# Side-chain substitutions in a minibinder against TerB

The target is the tellurite resistance protein TerB from Prevotellaceae.

Target sequence: MEKIIQVVRLMAKTGLFFASVDGIYQERERQYINDYVSGIEQIGDITPELKGEVYGTLNRKFTLDEIISDTRNLLDGFHEMERLSILKGIRSFITKVMNADGHVHPLEHENYKLWKLAFGLQ

Starting binder sequence: NPADDAGLSPDEREDRAVDRAYPEYNQLTTRELFARLRALSKAPPSLETRVAIQASWLVLFERAYMRMMRGEPPLSAADQ

Backbone model:
Amino acid sequence: MEKIIQVVRLMAKTGLFFASVDGIYQERERQYINDYVSGIEQIGDITPELKGEVYGTLNRKFTLDEIISDTRNLLDGFHEMERLSILKGIRSFITKVMNADGHVHPLEHENYKLWKLAFGLQ
Amino acid sequence: NPADDAGLSPDEREDRAVDRAYPEYNQLTTRELFARLRALSKAPPSLETRVAIQASWLVLFERAYMRMMRGEPPLSAADQ
């Protein structure tokens, strides 16, 4: 349960980070975070400590370095031969999020470039 | 070689294969996806295995993000 919640948390953080345009992390997106955290409260078996950690993490601005670090922690749990395929799946997700409204902001593109460099991706 | 006839690079061919595989994996629950990923960790290296892993993680990330955008819990009863 805790490992799955940590993975789901990374998935949400990655989406929020790459869906945000610099200065456009909007009231709508803050509302989604609040609704998401409220939904976690309904799961029932989450300890108060884990719930507070998820709440605090999702209710603050994420940095690219934090996303990269969390992704490395995910990869540590997998065999080296699998890691590239996991990263390519995440890369595909990131591009879908960035292109969802039909344009990619220059700051989103720079963050994506830096994310790829951190993992040696093209 | 069929891939060369399509004019796609190895990366582009793999991306297309992931797109073709996506609907199959999107029908699985989160629990089933993790179970499949555990089995794939033991599979021989192949294009098919790489595509399956990529599609599975793509579905997992997209599903979690879309649930959040809809105000839905990150895990359903079927995922537990």
């Amino acid at each position: 349960m805790e490992k799955i919640i940590q993975v789901v948390r990374l998935m949400a953080k990655t989406g929020l980070f790459f869906a945000s345009v610099d200065g456009i992390y909007q009231e709508r997106e803050r509302q989604y975070i609040n609704d998401y955290v409220s939904g976690i409260e309904q799961i029932g078996d989450i300890t108060p400590e884990l719930k507070g950690e998820v709440y605090g993490t999702l209710n603050r601005k994420f940095t690219l370095d934090e996303i990269i670090s969390d992704t490395r922690n995910l990869l540590d749990g997998f065999h080296e031969m699998e890691r590239l395929s996991i990263l390519k799946g995440i890369r595909s997700f990131i591009t879908k999020v960035m292109n969802a409204d039909g344009h990619v902001h220059p700051l989103e593109h720079e963050n994506y470039k830096l994310w790829k460099l951190a993992f040696g991706l093209q | 070689n069929p891939a060369d006839d399509a004019g796609l690079s190895p990366d582009e061919r793999e991306d297309r294969a992931v797109d073709r595989a996506y609907p199959e994996y999107n029908q699985l629950t989160t629990r089933e996806l993790f179970a499949r990923l555990r089995a794939l960790s033991k599979a021989p290296p192949s294009l098919e295995t790489r595509v399956a892993i990529q599609a599975s993680w793509l579905v997992l990330f997209e599903r979690a993000y879309m649930r959040m955008m809809r105000g839905e819990p990150p895990l359903s009863a079927a995922d537990q």

All structures and binding outcomes here are computed predictions, with no affinity measurements behind them.

## Trial 1: Gln80 to Glu

Changing the binder's Gln80 to Glu gives a variant that scores far below the starting sequence, which remains the working design. This last residue of the terminal loop rests against target Ile43; with Glu, no reliable bound arrangement emerges. A charge may be unwelcome beside a hydrophobic side chain, although that contact hardly explains so large a drop.

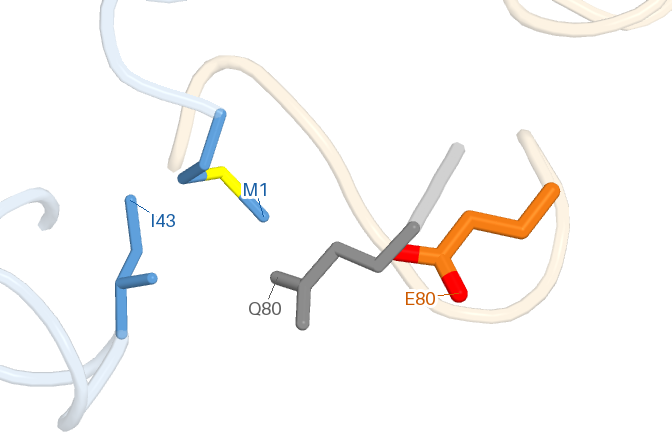
Gln80 to Glu, overlaid on the earlier pose, with the old side chain gray, the new one orange and target Met1 and Ile43 blue. Throughout, dashed lines are the polar contacts of just the one model drawn; the text counts only contacts that most of the models share.

## Trial 2: Pro74 to Trp

Pro74 to Trp is predicted to impair binding and is set aside. The loop proline lies against target Val8 and Tyr36, whereas tryptophan keeps Tyr36 and trades Val8 for Ile40. The binder shifts and, despite some new contacts, its Trp57 loses target Phe78 and its Leu58 loses target Phe93. Accommodating the bulky ring may disturb the binder's helix 3.

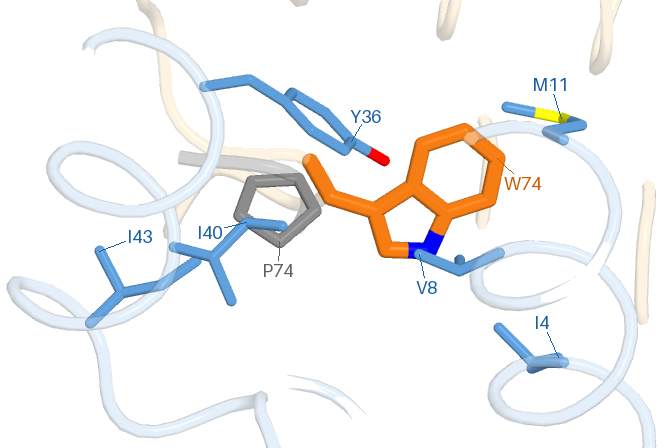
Pro74 to Trp, with target Val8, Tyr36 and Ile40.

## Trial 3: Met69 to Ile and Pro74 to Lys

Together, Met69 to Ile and Pro74 to Lys score below the working design, and neither is kept. In a shifted pose, binder position 69 on helix 3 moves from target Tyr32 to Glu29, while Lys74 finds no lasting partner. Losing the proline's nonpolar packing is a plausible cost, but the two effects cannot be separated.

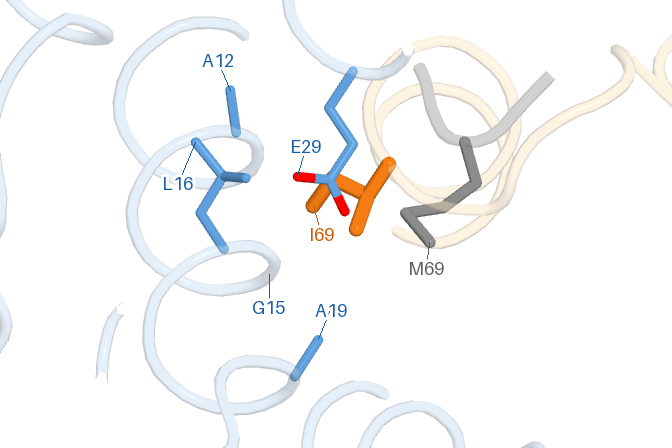
Met69 to Ile, with the old binder overlaid on the new pose, near target Leu16, Ala19 and Glu29.

## Trial 4: Asp15 to Glu and Met68 to Leu

Asp15 to Glu with Met68 to Leu is predicted to impair binding severely, so both are dropped. Asp15 in helix 1 only grazes target Arg91, while Met68 in helix 3 fits against target Ala12, Leu16 and Tyr36. The variant cannot be placed with confidence. Branched leucine may fit poorly where flexible methionine lay, though Glu15 could also contribute.

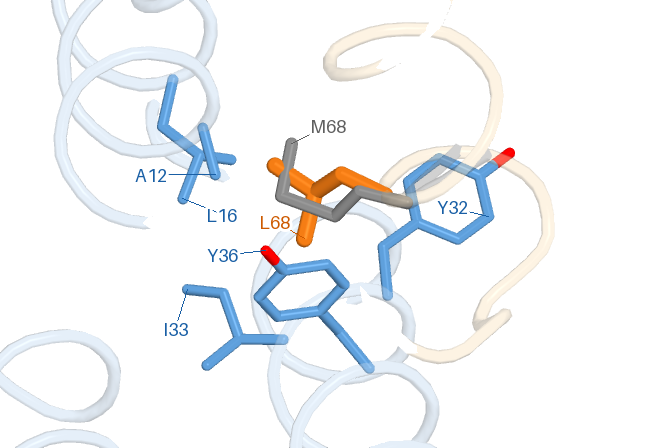
Met68 to Leu, overlaid on the earlier pose, with target Ala12, Leu16 and Tyr36.

## Trial 5: Leu75 to Phe

With Leu75 to Phe, the binder scores below the working design, which stays unchanged. The loop leucine brushes target Ile4 and Val8, and phenylalanine settles more firmly on Val8. New salt bridges appear elsewhere, but binder Trp57, Leu60 and Phe61 lose target Phe78, Met11 and Leu10, respectively. The lost hydrophobic packing may outweigh the gains.

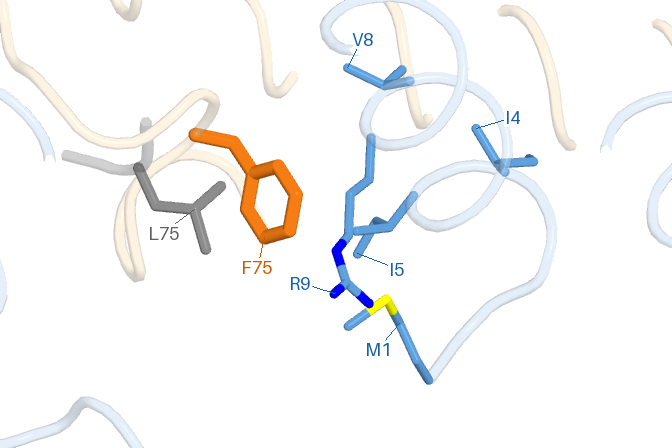
Leu75 to Phe, beside target Ile4, Ile5 and Val8.

## Trial 6: Phe61 to Leu and Glu62 to Asp

Combining Phe61 to Leu with Glu62 to Asp is predicted to impair binding, and the pair is discarded. From helix 3, Phe61 reaches target Leu10, Met11, Thr14, Ile90 and Phe93, while Glu62 touches target Phe93 and forms a salt bridge with Lys96. The variant has no dependable pose. Both substitutions preserve general character but shorten the side chain, suggesting that reach matters at one or both sites.

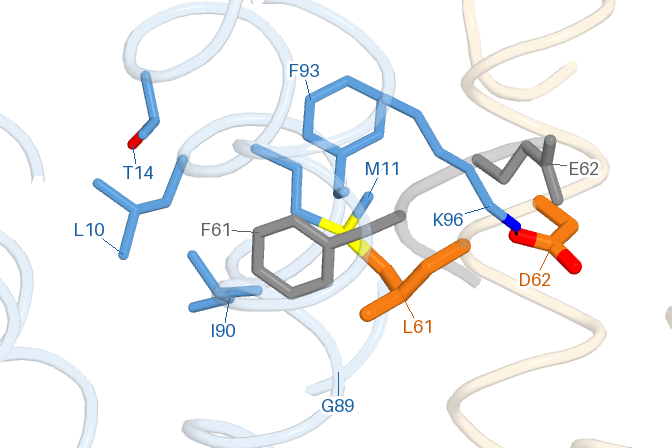
Phe61 to Leu and Glu62 to Asp, with target Met11, Ile90, Phe93 and Lys96.

## Trial 7: Phe34 to Ile

Phe34 to Ile scores above the working design and is carried forward. In helix 2, phenylalanine touches target Ile4 and Val7, whereas isoleucine touches only Ile4. The binder repositions: its Leu37 meets target Ile4, and its Asp11 and Asp15 form salt bridges with target Arg91, while its Phe61 leaves target Leu10 and Thr14. The smaller hydrophobic residue may let the whole binder seat more favorably.

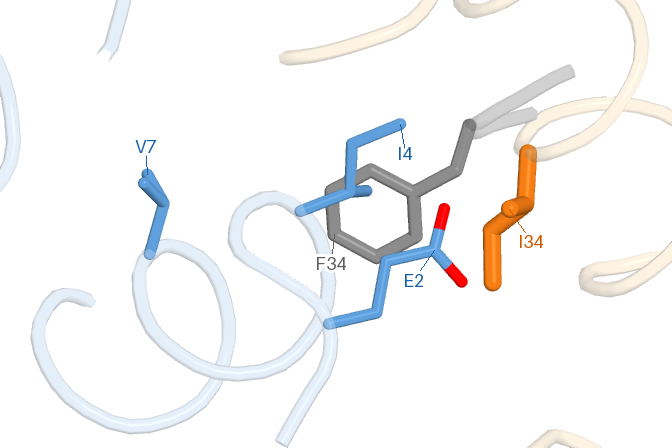
Phe34 to Ile, near target Glu2, Ile4 and Val7.

## Trial 8: Tyr65 to Val

Tyr65 to Val is predicted to impair binding greatly, so tyrosine stays. Its ring extends from helix 3 across target Gly15, Leu16, Phe93 and Val97, and with valine the binder's placement becomes uncertain. Because glycine has no side chain, it leaves room on a helix surface for a partner to fill. Valine is probably too short to do so.

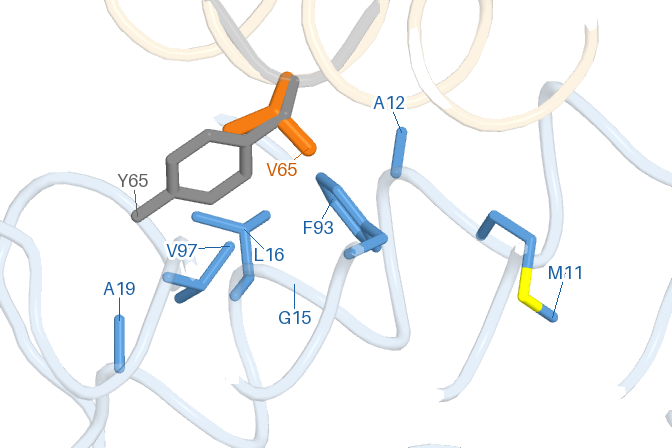
Tyr65 to Val, overlaid on the earlier pose, with target Gly15, Leu16, Phe93 and Val97.

## Trial 9: Trp57 to Arg

The Trp57 to Arg variant scores far below the working design and is rejected. This helix 3 tryptophan covers target Ile4, Val7, Phe78 and Ile86. Arginine retains only Ile86, adding a salt bridge to target Glu82 and a hydrogen bond to Ser85. The binder moves, and its helix 1 loses salt bridges to target Lys88 and Arg91. The new polar contacts apparently cannot repay these losses and the abandoned hydrophobic patch.

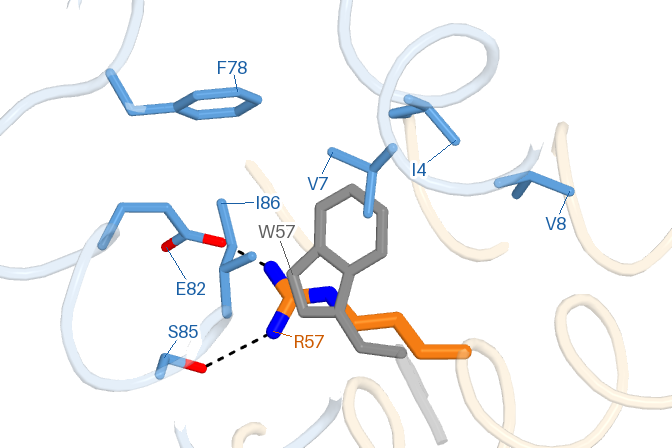
Trp57 to Arg, among target Ile4, Val7, Phe78, Glu82, Ser85 and Ile86.

## Trial 10: Leu37 to Val and Phe61 to Asn

Leu37 to Val and Phe61 to Asn are together predicted to impair binding sharply, and neither is retained. In the working design, Leu37 in helix 2 meets target Ile4, and Phe61 nestles among target Val7, Val8, Met11, Gly89, Ile90 and Phe93. The variant yields no trustworthy complex. A small polar amide in that nonpolar pocket is the likelier cause, but shortening Leu37 may add to it.

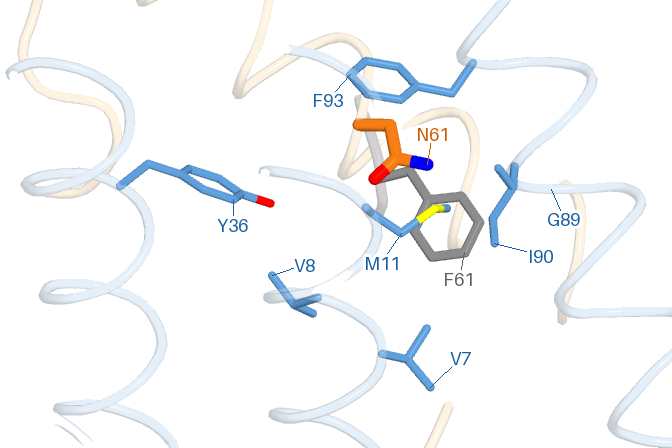
Phe61 to Asn, with target Val7, Met11, Ile90 and Phe93.

## Trial 11: Ile34 to Ala and Gly71 to Ile

Pairing Ile34 to Ala with Gly71 to Ile scores far below the working design, which stands. Ala34 still touches target Ile4, and binder loop position 71 has no stable contact before or after. However, the pose changes, separating binder Leu37 from target Ile4 and binder Leu60 from target Val8. Alanine may be too small to support that packing, or the loop may need glycine's flexibility.

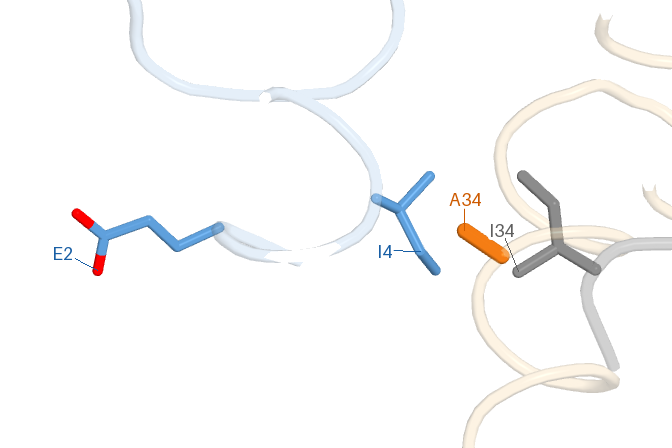
Ile34 to Ala, beside target Glu2 and Ile4.

## Trial 12: Trp57 to Tyr and Met69 to Lys

Trp57 to Tyr with Met69 to Lys is predicted to improve binding greatly, and both enter the working design. Tyrosine keeps target Ile4, Val7 and Ile86 while giving up Phe78, and binder Arg50 and Ile53 gain packing against target Met81. A smaller aromatic ring may help helix 3 settle. Lys69 replaces methionine's contact with target Arg28 by a nearby like charge, which is normally unfavorable. The contacts do not fully explain the gain, and neither substitution can be credited alone.

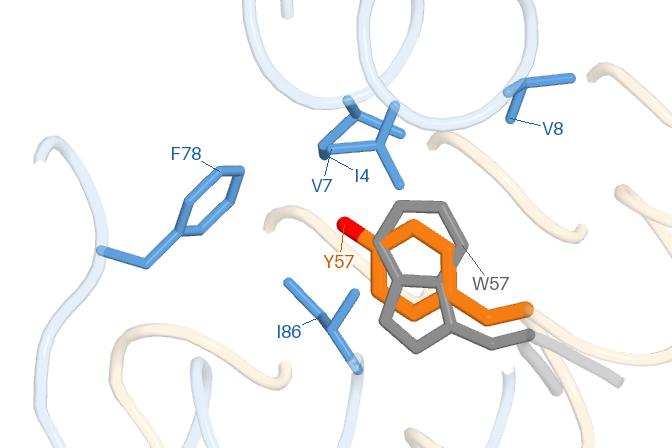
Trp57 to Tyr, with target Ile4, Val7, Phe78 and Ile86.

## Trial 13: Tyr65 to Phe

Tyr65 to Phe scores about level with the working design, which keeps tyrosine. Both rings lie against target Gly15, Phe93 and Val97, suggesting that the ring does the work and the hydroxyl adds little. Binder Lys69 also no longer sits close to target Arg28, with no evident net benefit.

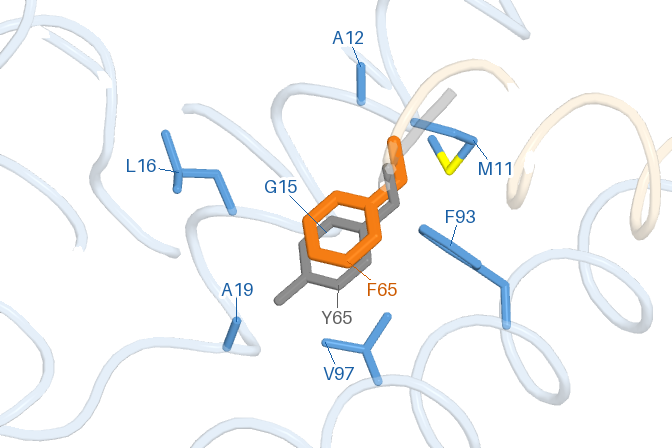
Tyr65 to Phe, near target Gly15, Phe93 and Val97.

## Trial 14: Ala55 to Val and Pro74 to Val

A variant carrying Ala55 to Val and Pro74 to Val scores above the working design and replaces it. Position 55 in helix 3 makes no persistent target contact with either residue. Pro74 by now only skims target Ala12, Tyr32 and Tyr36, whereas Val74 rests against target Arg9. Some contacts with target Arg91 and Lys96 are lost. The gain could come from the new loop packing or from an effect of Val55 within the binder.

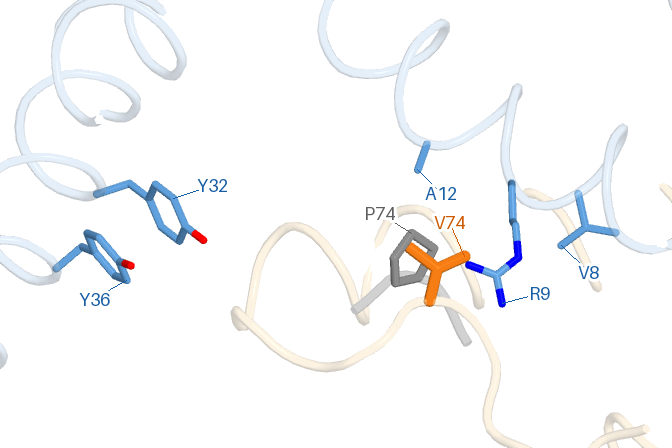
Pro74 to Val, with target Arg9, Ala12, Tyr32 and Tyr36.

## Trial 15: Tyr65 to Lys

Changing Tyr65 to Lys is predicted to impair binding and is not adopted. Lysine's long chain preserves contact with target Gly15, Phe93 and Val97 and adds Leu16, but binder Glu62 loses its salt bridge to target Lys96. Lysine seems to supply the reach of a ring while bringing a charge that suits this nonpolar surface poorly.

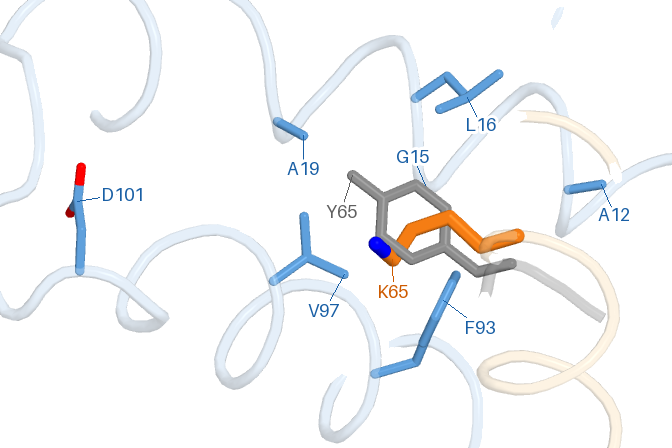
Tyr65 to Lys, among target Gly15, Leu16, Phe93 and Val97.

## Trial 16: Gln54 to Glu and Met68 to Pro

With Gln54 to Glu and Met68 to Pro, both in helix 3, the binder scores far below the working design, and the pair is dropped. Glu54 keeps glutamine's contacts with target Ser85 and Lys88. Pro68 leaves target Ala12 and Leu16 for Tyr36, and the displaced binder loses packing between its Tyr57 and target Ile4. Proline lacks a backbone amide hydrogen and may distort the helix, although a cost from Glu54 cannot be excluded.

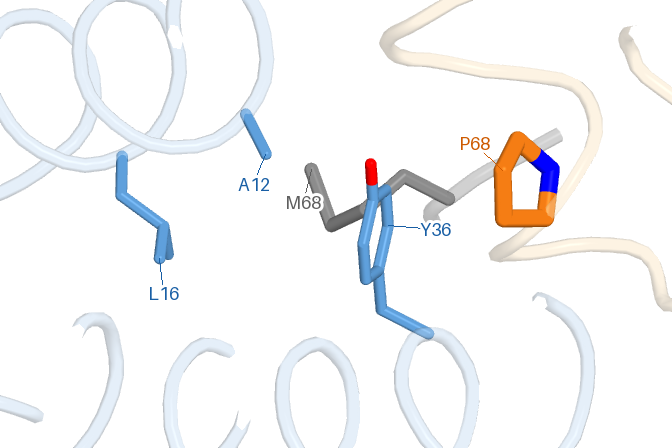
Met68 to Pro, with target Ala12, Leu16 and Tyr36.

## Trial 17: Tyr65 to Leu and Gly71 to Met

Tyr65 to Leu plus Gly71 to Met is predicted to impair binding heavily, leaving the working design as it is. Leucine holds target Phe93 and Val97 but misses Gly15, while Met71 makes only glancing contact with target Tyr32. The pose shifts, and binder Leu75 comes away from target Ile5 and Val8. Losing the ring, the flexible loop glycine or both may be responsible.

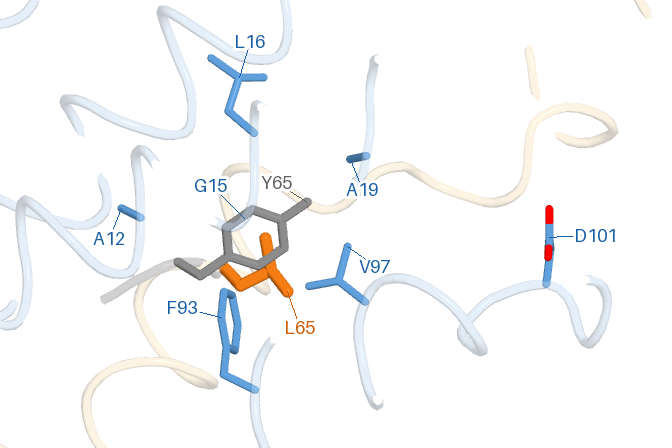
Tyr65 to Leu, beside target Gly15, Phe93 and Val97.

## The final design

The best design comes from trial 14 and scores far above the start, with a confidently predicted interface. It carries Phe34 to Ile, Ala55 to Val, Trp57 to Tyr, Met69 to Lys and Pro74 to Val.

Final sequence: NPADDAGLSPDEREDRAVDRAYPEYNQLTTRELIARLRALSKAPPSLETRVAIQVSYLVLFERAYMRMKRGEPVLSAADQ

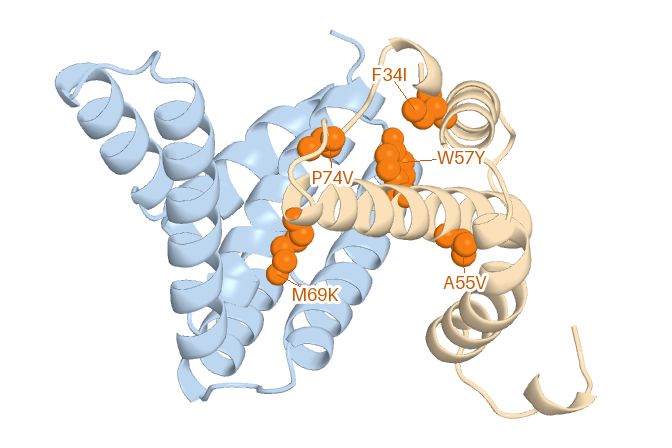
The final complex, with the target pale blue, the binder pale orange and the side chains that differ from the start as orange spheres.

## What TerB wants from a binder

The predictions favor a hydrophobic face on binder helix 3, built around aromatic residues. Tyr57 covers target Ile4, Val7 and Ile86, and Phe61 fills the pocket around target Met11, Ile90 and Phe93. Either Tyr or Phe at position 65 spans target Gly15, Phe93 and Val97, and flexible Met68 extends the face to target Ala12 and Leu16.

Around this core, the models favor moderately sized nonpolar side chains: Ile34 and Leu37 against target Ile4, and Val74 and Leu75 in the loop. Salt bridges border the interface, joining binder Asp11 and Glu14 to target Lys88, binder Glu62 to target Lys96, and binder Arg38 to target Glu2.

In the binder, the predictions disfavor Arg57, Val or Lys at 65, Glu80, and bulky rings at 74 or 75, even where these add contacts. Replacing Phe61, Met68 or Gly71 also scores poorly, although that evidence, like the support for Leu37, Tyr57 and Val74, comes only from paired substitutions.